Designing a nanobody against a mixed polar and aromatic surface

How can a small protein hold on to a surface that offers grease, positive charge and negative charge almost side by side? That is the problem posed by the target, UPF0201 protein ANME2D_01094 from Archaea. The binder is a nanobody, a single antibody domain that reaches out with three variable loops (CDR1, CDR2 and CDR3) on a framework. Numbering runs sequentially along each chain as shown.

Target sequence: MNITVRISALIYPTEVEERVRTAITNLFPIELHLQDFGVPRLYSEGNLESLRKLHMLLREVRILDTARSVLLAGIRGSTTQFSLNKQVAFIGGVNFPAVEESLGSIYVDISAESKEDLLKIIDWLAPQTIDGKPIEEIEL
Starting nanobody: EVKLVESGGGLVQPGGSLRLSCAASGSDIYLLPMGWYRQTPGKQRDLVADIEFFGDTYYGDSVKGRFTISRDNTKNTVYLQMNSLKPEDTAVYYCYGLDWRFEPYWGQGTQVTVSS

The two are predicted to dock like this:
């Protein structure tokens, strides 16, 4: 399955770049690049392997129902877009922010070749559950 | 091709307000950050405001508290509400948008003039 994962976060003036890097890499173990177009940003492009740590963390934190709702709500064509709490990520946790964060969020874009493939990715990341437990785990 | 079109510039008295708009058009466009720079003659462009796709904002120090950036992602449009305008806000205001590789697209600019 061929997918592109795009990740970015702002570095606010009151933040230390290495802490923003840590927040991202705690969830996505991926090489990050600095882009400074007036506002400094860390960004990267990855693939399915980039999502494997997030896949594990969503189960450890037991937020599969929330994750599924967020992933489905973010669908546009064959992509889904969502954000993750940057400060929670820094301490190794996973949280989907309900409101704008004062120091910004980690932005994630998952693009597949088709909506069918995207839905399989969503089912892999955040399957339907009963009592917080996946009904079925799929392999990609 | 991506095209950015600014509107809403004009002449205003000190203490007044203006609202700028910037609409992005083109096929298969995904602009993540959008924002505004401004330029006075003989000076470098200054960052005014930036808004991320999901709403996180950033402001230049000289406009913090007076300007508010917002966006409507269903229309690929960004807005700049400018309050308490001062003569030093006089400039050409350029809209920008960055794609998923953070490559910039620019509008042609709209003049804002603040004078009594």

On the target, strands supply Arg6, Ser8, Leu10, Arg41, Tyr43 and Tyr107, while loops supply Tyr12, Pro13, Phe37, Val39, Glu100 and Ser105. A binder must therefore cover exposed rings, answer the arginines and avoid crowding the glutamates with more negative charge. In the starting model, CDR2 spans Arg41, Tyr107 and the Glu100 loop, while CDR3 covers Phe37 and the strand around Ser8 and Tyr43.

Every structure here is modelled, and every verdict on binding comes from a computed score of the interface, not from an experiment. Whether any of these designs really binds is unknown. Each round applies mutations to the best design so far, called the template.

Round 1. The template receives F54L in CDR2 and F102Y in CDR3. What does swapping one ring for an aliphatic chain, and giving another a hydroxyl, do?
Prediction: The pair is predicted to be damaging, so the template stays. Phe54 lies against the target's Gln81, Phe82 and Tyr107; Phe102 covers Ser8, Gln35, Arg41 and Tyr43, and its backbone hydrogen-bonds to Gln35. The model finds no reliable placement for the variant. One plausible reason is that Leu54 lacks the ring that faces Phe82 and Tyr107, but the two changes are not separated.

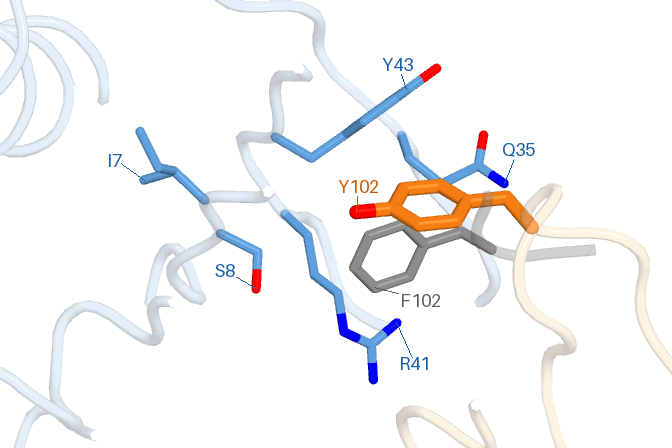
F102Y laid onto the earlier design's pose, with the old side chain gray, the new one orange and target residues Ile7, Ser8, Gln35, Arg41 and Tyr43 blue. Dashes in these pictures mark polar contacts in a single prediction; the text counts only contacts that most of the models share.

Round 2. D99S and P104G both fall in CDR3. Does trimming this loop help?
Prediction: Together they are predicted to be damaging, and the template is unchanged. Asp99 has no steady partner on the target, whereas Pro104 rests on Phe37. Glycine has no side chain to cover that ring, which may contribute, though the variant's pose is too uncertain to show it.

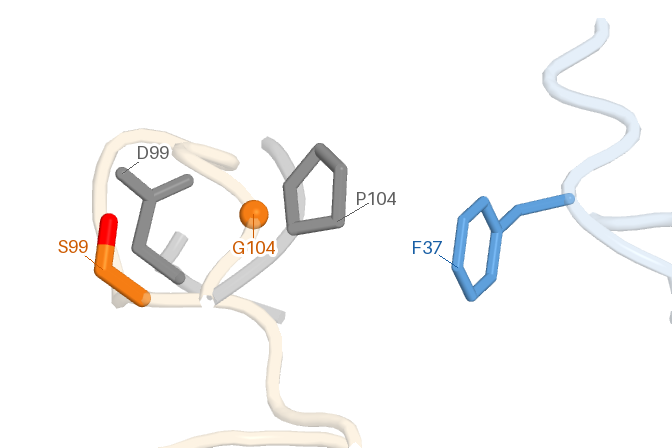
P104G and D99S laid onto the earlier design's pose, with target residue Phe37.

Round 3. L98T and F102E make two greasy CDR3 positions polar, one of them negatively charged. Could Glu102 exploit the nearby Arg41?
Prediction: This combination is predicted to be damaging and is not kept. Leu98 had covered Phe37, and Phe102 had covered Ser8, Gln35, Arg41 and Tyr43. No dependable pose emerges, so no new salt bridge can be claimed. Losing nonpolar surface at both positions probably outweighs any attraction to Arg41.

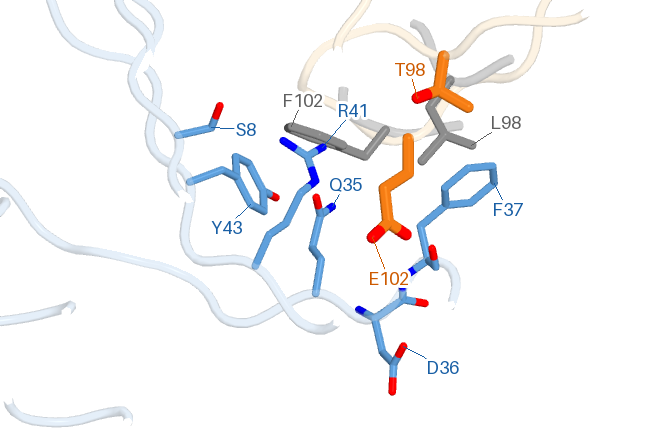
F102E and L98T, with target residues Ser8, Gln35, Asp36, Phe37, Arg41 and Tyr43.

Round 4. Y96H and R101G alter CDR3 again. How much does the ring at 96 matter, and the charge at 101?
Prediction: The two are predicted to be damaging, leaving the template as it was. Tyr96 sits against Phe37; Arg101 has no steady target contact. Histidine is a smaller, more polar ring, perhaps a poorer cover for Phe37. The model gives no trustworthy pose, and the effect of R101G cannot be isolated.

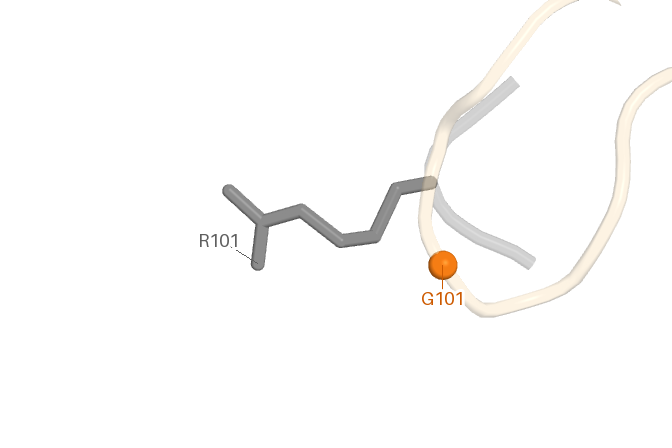
R101G laid onto the earlier design's pose, where no target residue is close enough to be drawn.

Round 5. Y96L and P104V put aliphatic side chains at two CDR3 positions facing Phe37. Is greasiness alone enough?
Prediction: The change is predicted to be damaging, and the template carries on. Both original residues touch Phe37, and both replacements are nonpolar, yet the variant is not placed with confidence. Leucine cannot offer Phe37 an aromatic partner as Tyr96 does, which may be part of the cost.

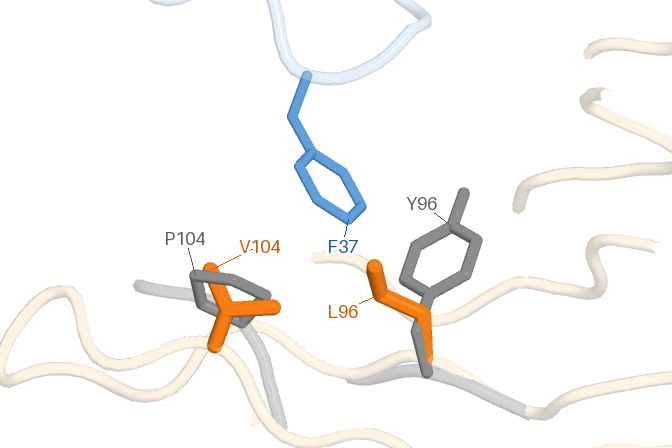
Y96L and P104V laid onto the earlier design's pose, with target residue Phe37.

Round 6. G55H adds a side chain to CDR2, and R101S removes a charge from CDR3. What follows?
Prediction: The pair is predicted to be advantageous and becomes the new template. His55 makes only light contact with Ser83, Glu100 and Ser105, where Gly55 had grazed Glu100 alone. Ser101, like Arg101, has no steady partner. Elsewhere, Leu32 and Phe53 now reach Tyr107, while Asp56 loses its hydrogen bond to that residue. The added polar surface near Glu100 may help, but neither mutation can be credited alone.

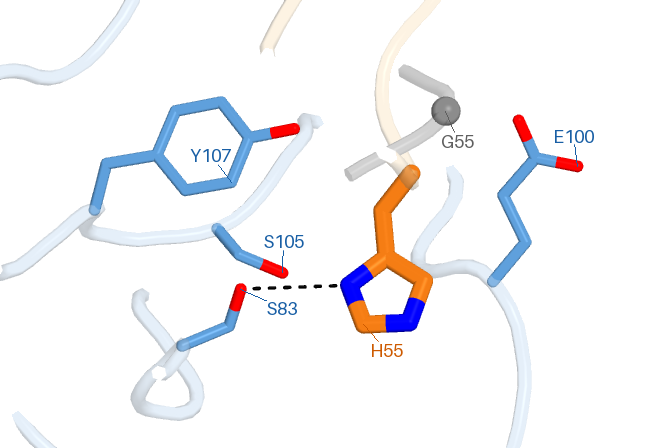
G55H, with target residues Ser83, Glu100, Ser105 and Tyr107.

Round 7. L32D in CDR1 and F102K in CDR3 replace nonpolar side chains with charged ones. Can the site accept them?
Prediction: They are predicted to be damaging and are dropped. Leu32 had touched Tyr107, but Asp32 finds no steady contact. Phe102 had packed against Tyr43, while Lys102 merely brushes Gln35. Lysine also places positive charge in the neighborhood of Arg41, a likely disadvantage.

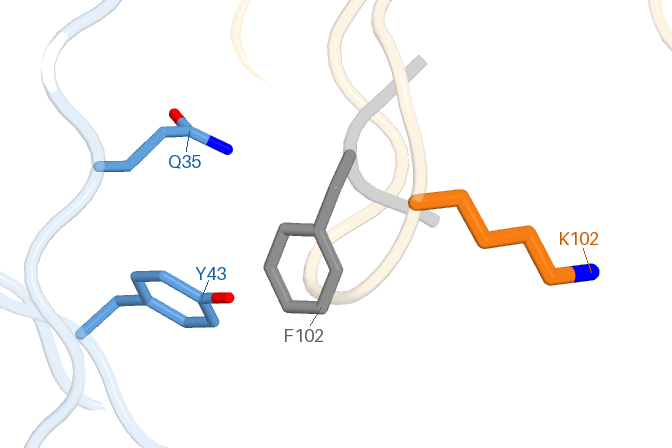
F102K, with target residues Gln35 and Tyr43.

Round 8. E52Y and F54I both change CDR2. What if an acid becomes aromatic while an aromatic becomes aliphatic?
Prediction: This exchange is predicted to be severely damaging, so the template holds. Glu52 forms a salt bridge with Arg41 and packs on Leu10; Phe54 covers Phe82, Ser83 and Tyr107. The variant has no reliable pose. Tyrosine carries no negative charge to pair with Arg41, probably a serious loss, although F54I may share the blame.

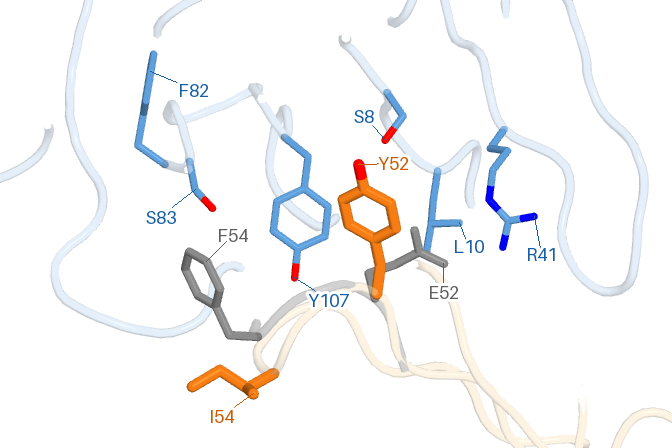
E52Y and F54I laid onto the earlier design's pose, with target residues Ser8, Leu10, Arg41, Phe82, Ser83 and Tyr107.

Round 9. F54I and D56N alter CDR2, and L98V shortens a CDR3 side chain. Which contacts survive?
Prediction: The trio is predicted to be damaging and goes no further. Asn56 still hydrogen-bonds to the backbone of Ser105, and Val98 still covers Phe37. Ile54, however, loses the steady contacts of Phe54 with Phe82, Ser83 and Tyr107. That lost aromatic packing is the clearest candidate, but not an isolated cause.

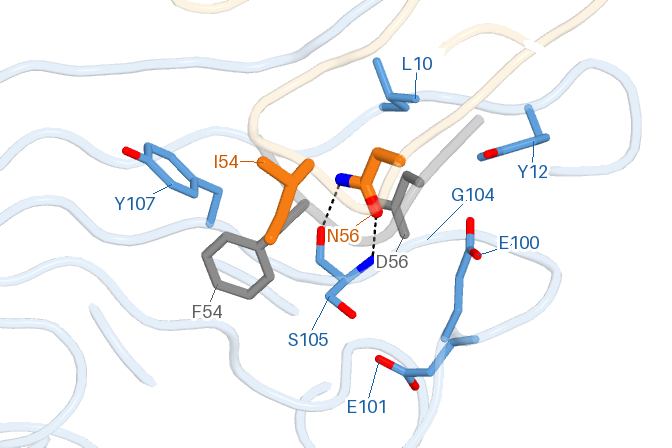
D56N and F54I, with target residues Leu10, Tyr12, Glu100, Glu101, Gly104, Ser105 and Tyr107.

Round 10. P33A in CDR1 and P104G in CDR3 remove two prolines. What happens when both side chains shrink?
Prediction: The pair is predicted to be advantageous and sets a new template. Locally, contacts weaken: Ala33 only grazes Arg41, and Gly104 only grazes Phe37. But the whole pose shifts, and Asp56 gains hydrogen bonds to Ser105 and to the backbone of Glu101. Smaller side chains may permit that shift. P104G appeared in a damaging pair earlier, so its effect seems to depend on its company.

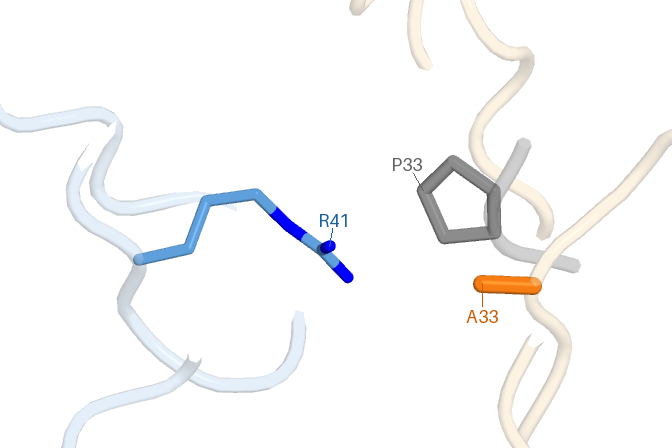
P33A, with target residue Arg41.

Round 11. H55Y falls in CDR2, with S101T and F102L in CDR3. Is leucine an adequate stand-in for Phe102?
Prediction: The set is predicted to be severely damaging, and the template remains. Phe102 had packed on Arg6, Ser8, Arg41 and Tyr43, while His55 and Ser101 made only slight contacts with Glu100 and Arg6. The variant's pose is not dependable. Leucine's lack of a ring at 102 may matter most, but three changes are mixed here.

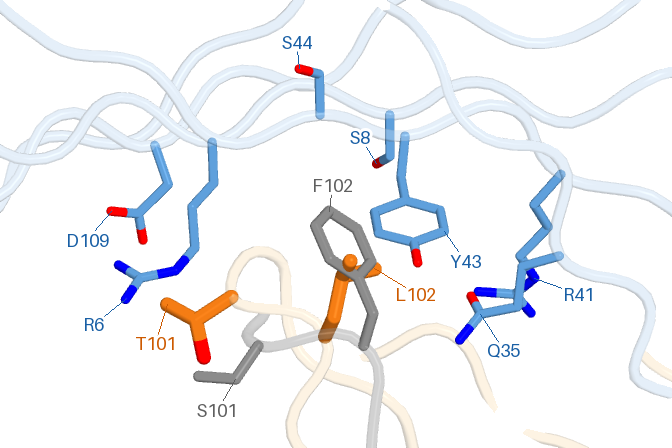
F102L and S101T, with target residues Arg6, Ser8, Gln35, Arg41, Tyr43, Ser44 and Asp109.

Round 12. D56P and T57S are neighbors in CDR2. Can proline replace the acid?
Prediction: They are predicted to be damaging and are set aside. Asp56 had hydrogen-bonded to Ser105, Tyr107 and the backbone of Glu101; Pro56 only skims Glu100 and Tyr107. Ser57 packs on Leu10 and Tyr107, and its backbone bonds to Tyr12. Proline's side chain cannot form hydrogen bonds, so the new contacts apparently do not compensate.

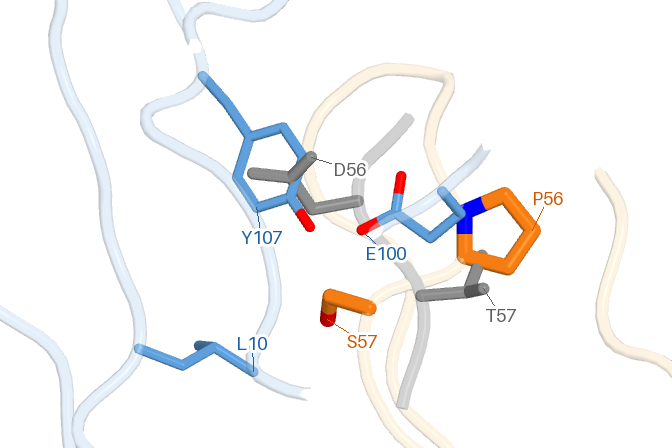
D56P and T57S, with the old binder laid onto the new pose and target residues Leu10, Glu100 and Tyr107.

Round 13. Y58W enlarges a CDR2 ring, and L98V trims CDR3. How do they balance?
Prediction: The combination is predicted to be advantageous and is carried forward. Trp58 stays on Tyr12 and Pro13, just as Tyr58 did. Val98 keeps Phe37 but gives up Arg41. Tryptophan's larger aromatic surface probably suits Tyr12 and Pro13, though the contact list alone does not prove that it drives the gain.

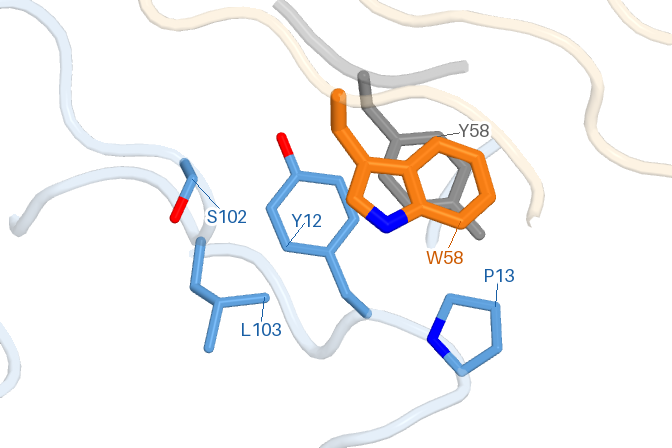
Y58W, with target residues Tyr12, Pro13, Ser102 and Leu103.

Round 14. W100Y and Y105L both lie in CDR3. Is a smaller ring at 100 sufficient?
Prediction: The answer is severely damaging, as predicted, and the template survives. Trp100 covers Gln81, Tyr107, Val108 and Asp109. Tyr100 keeps only Asp109 of these, adding Arg6 through packing and a backbone hydrogen bond. Residue 105 just grazes Phe37 either way, so the smaller ring at 100 is the likelier problem.

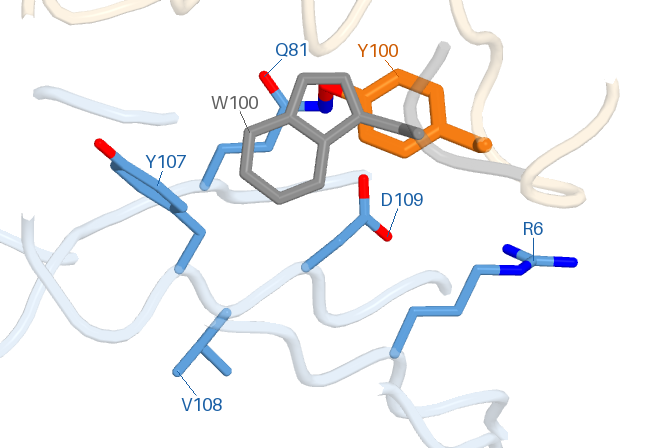
W100Y, with target residues Arg6, Gln81, Tyr107, Val108 and Asp109.

Round 15. F53M and T57S return to CDR2. Will a flexible nonpolar chain do the work of a ring?
Prediction: The pair is predicted to be severely damaging and is not adopted. Phe53 packs on Tyr107, while Thr57 lightly touches Glu100, Glu101 and Ser102. No reliable pose is found. Methionine lacks the aromatic ring facing Tyr107, a possible reason, but the contacts cannot divide the loss between the two.

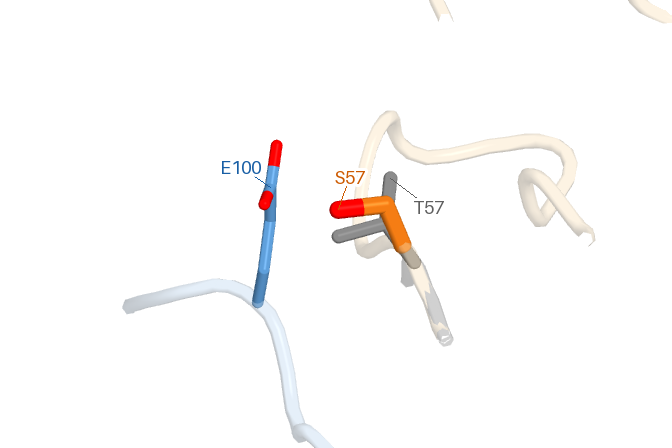
T57S laid onto the earlier design's pose, with target residue Glu100.

Round 16. I29V is in CDR1; V98L and D99T are in CDR3. What does restoring leucine at 98 bring in this company?
Prediction: The three are predicted to be strongly advantageous and form the new template. Leu98 keeps Phe37 and regains Arg41, whereas positions 29 and 99 have no steady target contact before or after. Leu32 also reaches Arg41 and Tyr107. Leucine's larger nonpolar surface may help, but the trio's gain cannot be assigned to it alone.

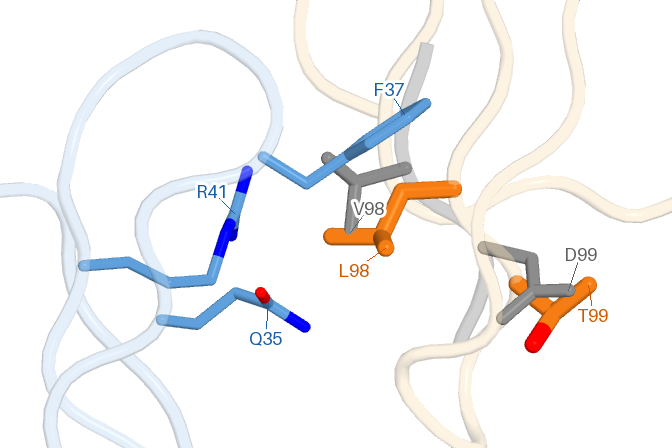
V98L and D99T, with target residues Gln35, Phe37 and Arg41.

This last template is the overall best, predicted to be far better than the start, with a confidently modelled interface.

Final nanobody: EVKLVESGGGLVQPGGSLRLSCAASGSDVYLLAMGWYRQTPGKQRDLVADIEFFHDTWYGDSVKGRFTISRDNTKNTVYLQMNSLKPEDTAVYYCYGLTWSFEGYWGQGTQVTVSS

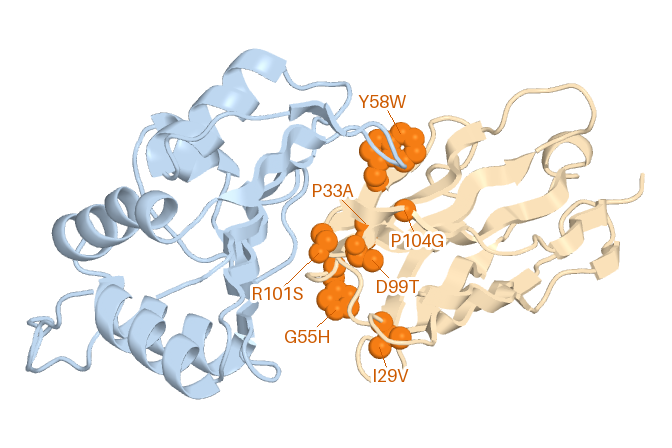
The whole final complex, with the target pale blue, the binder pale orange and the side chains that differ from the start shown as orange spheres.

What does this target want from a binder? The predictions favor aromatic side chains at several positions: Phe54 against Phe82 and Tyr107, Tyr96 against Phe37, Trp100 across Tyr107 and Val108, and Phe102 beside Ser8 and Tyr43. Every substitution tried at these four sits in a damaging set, though always alongside other mutations. Trp58 appears to suit Tyr12, and Leu98 suits Phe37 and Arg41; valine at 98 occurs in both a damaging and an advantageous set.

Polar groups need equally specific places. The predictions favor an acid at 52 to pair with Arg41, and Asp56 to hydrogen-bond around Glu101, Ser105 and Tyr107. They advise against charge at 102, aliphatic replacements at 54, and proline at 56. Small residues at 33 and 104 are acceptable in the final setting, but Gly104 also appears in a damaging pair, so that lesson stays tied to its context.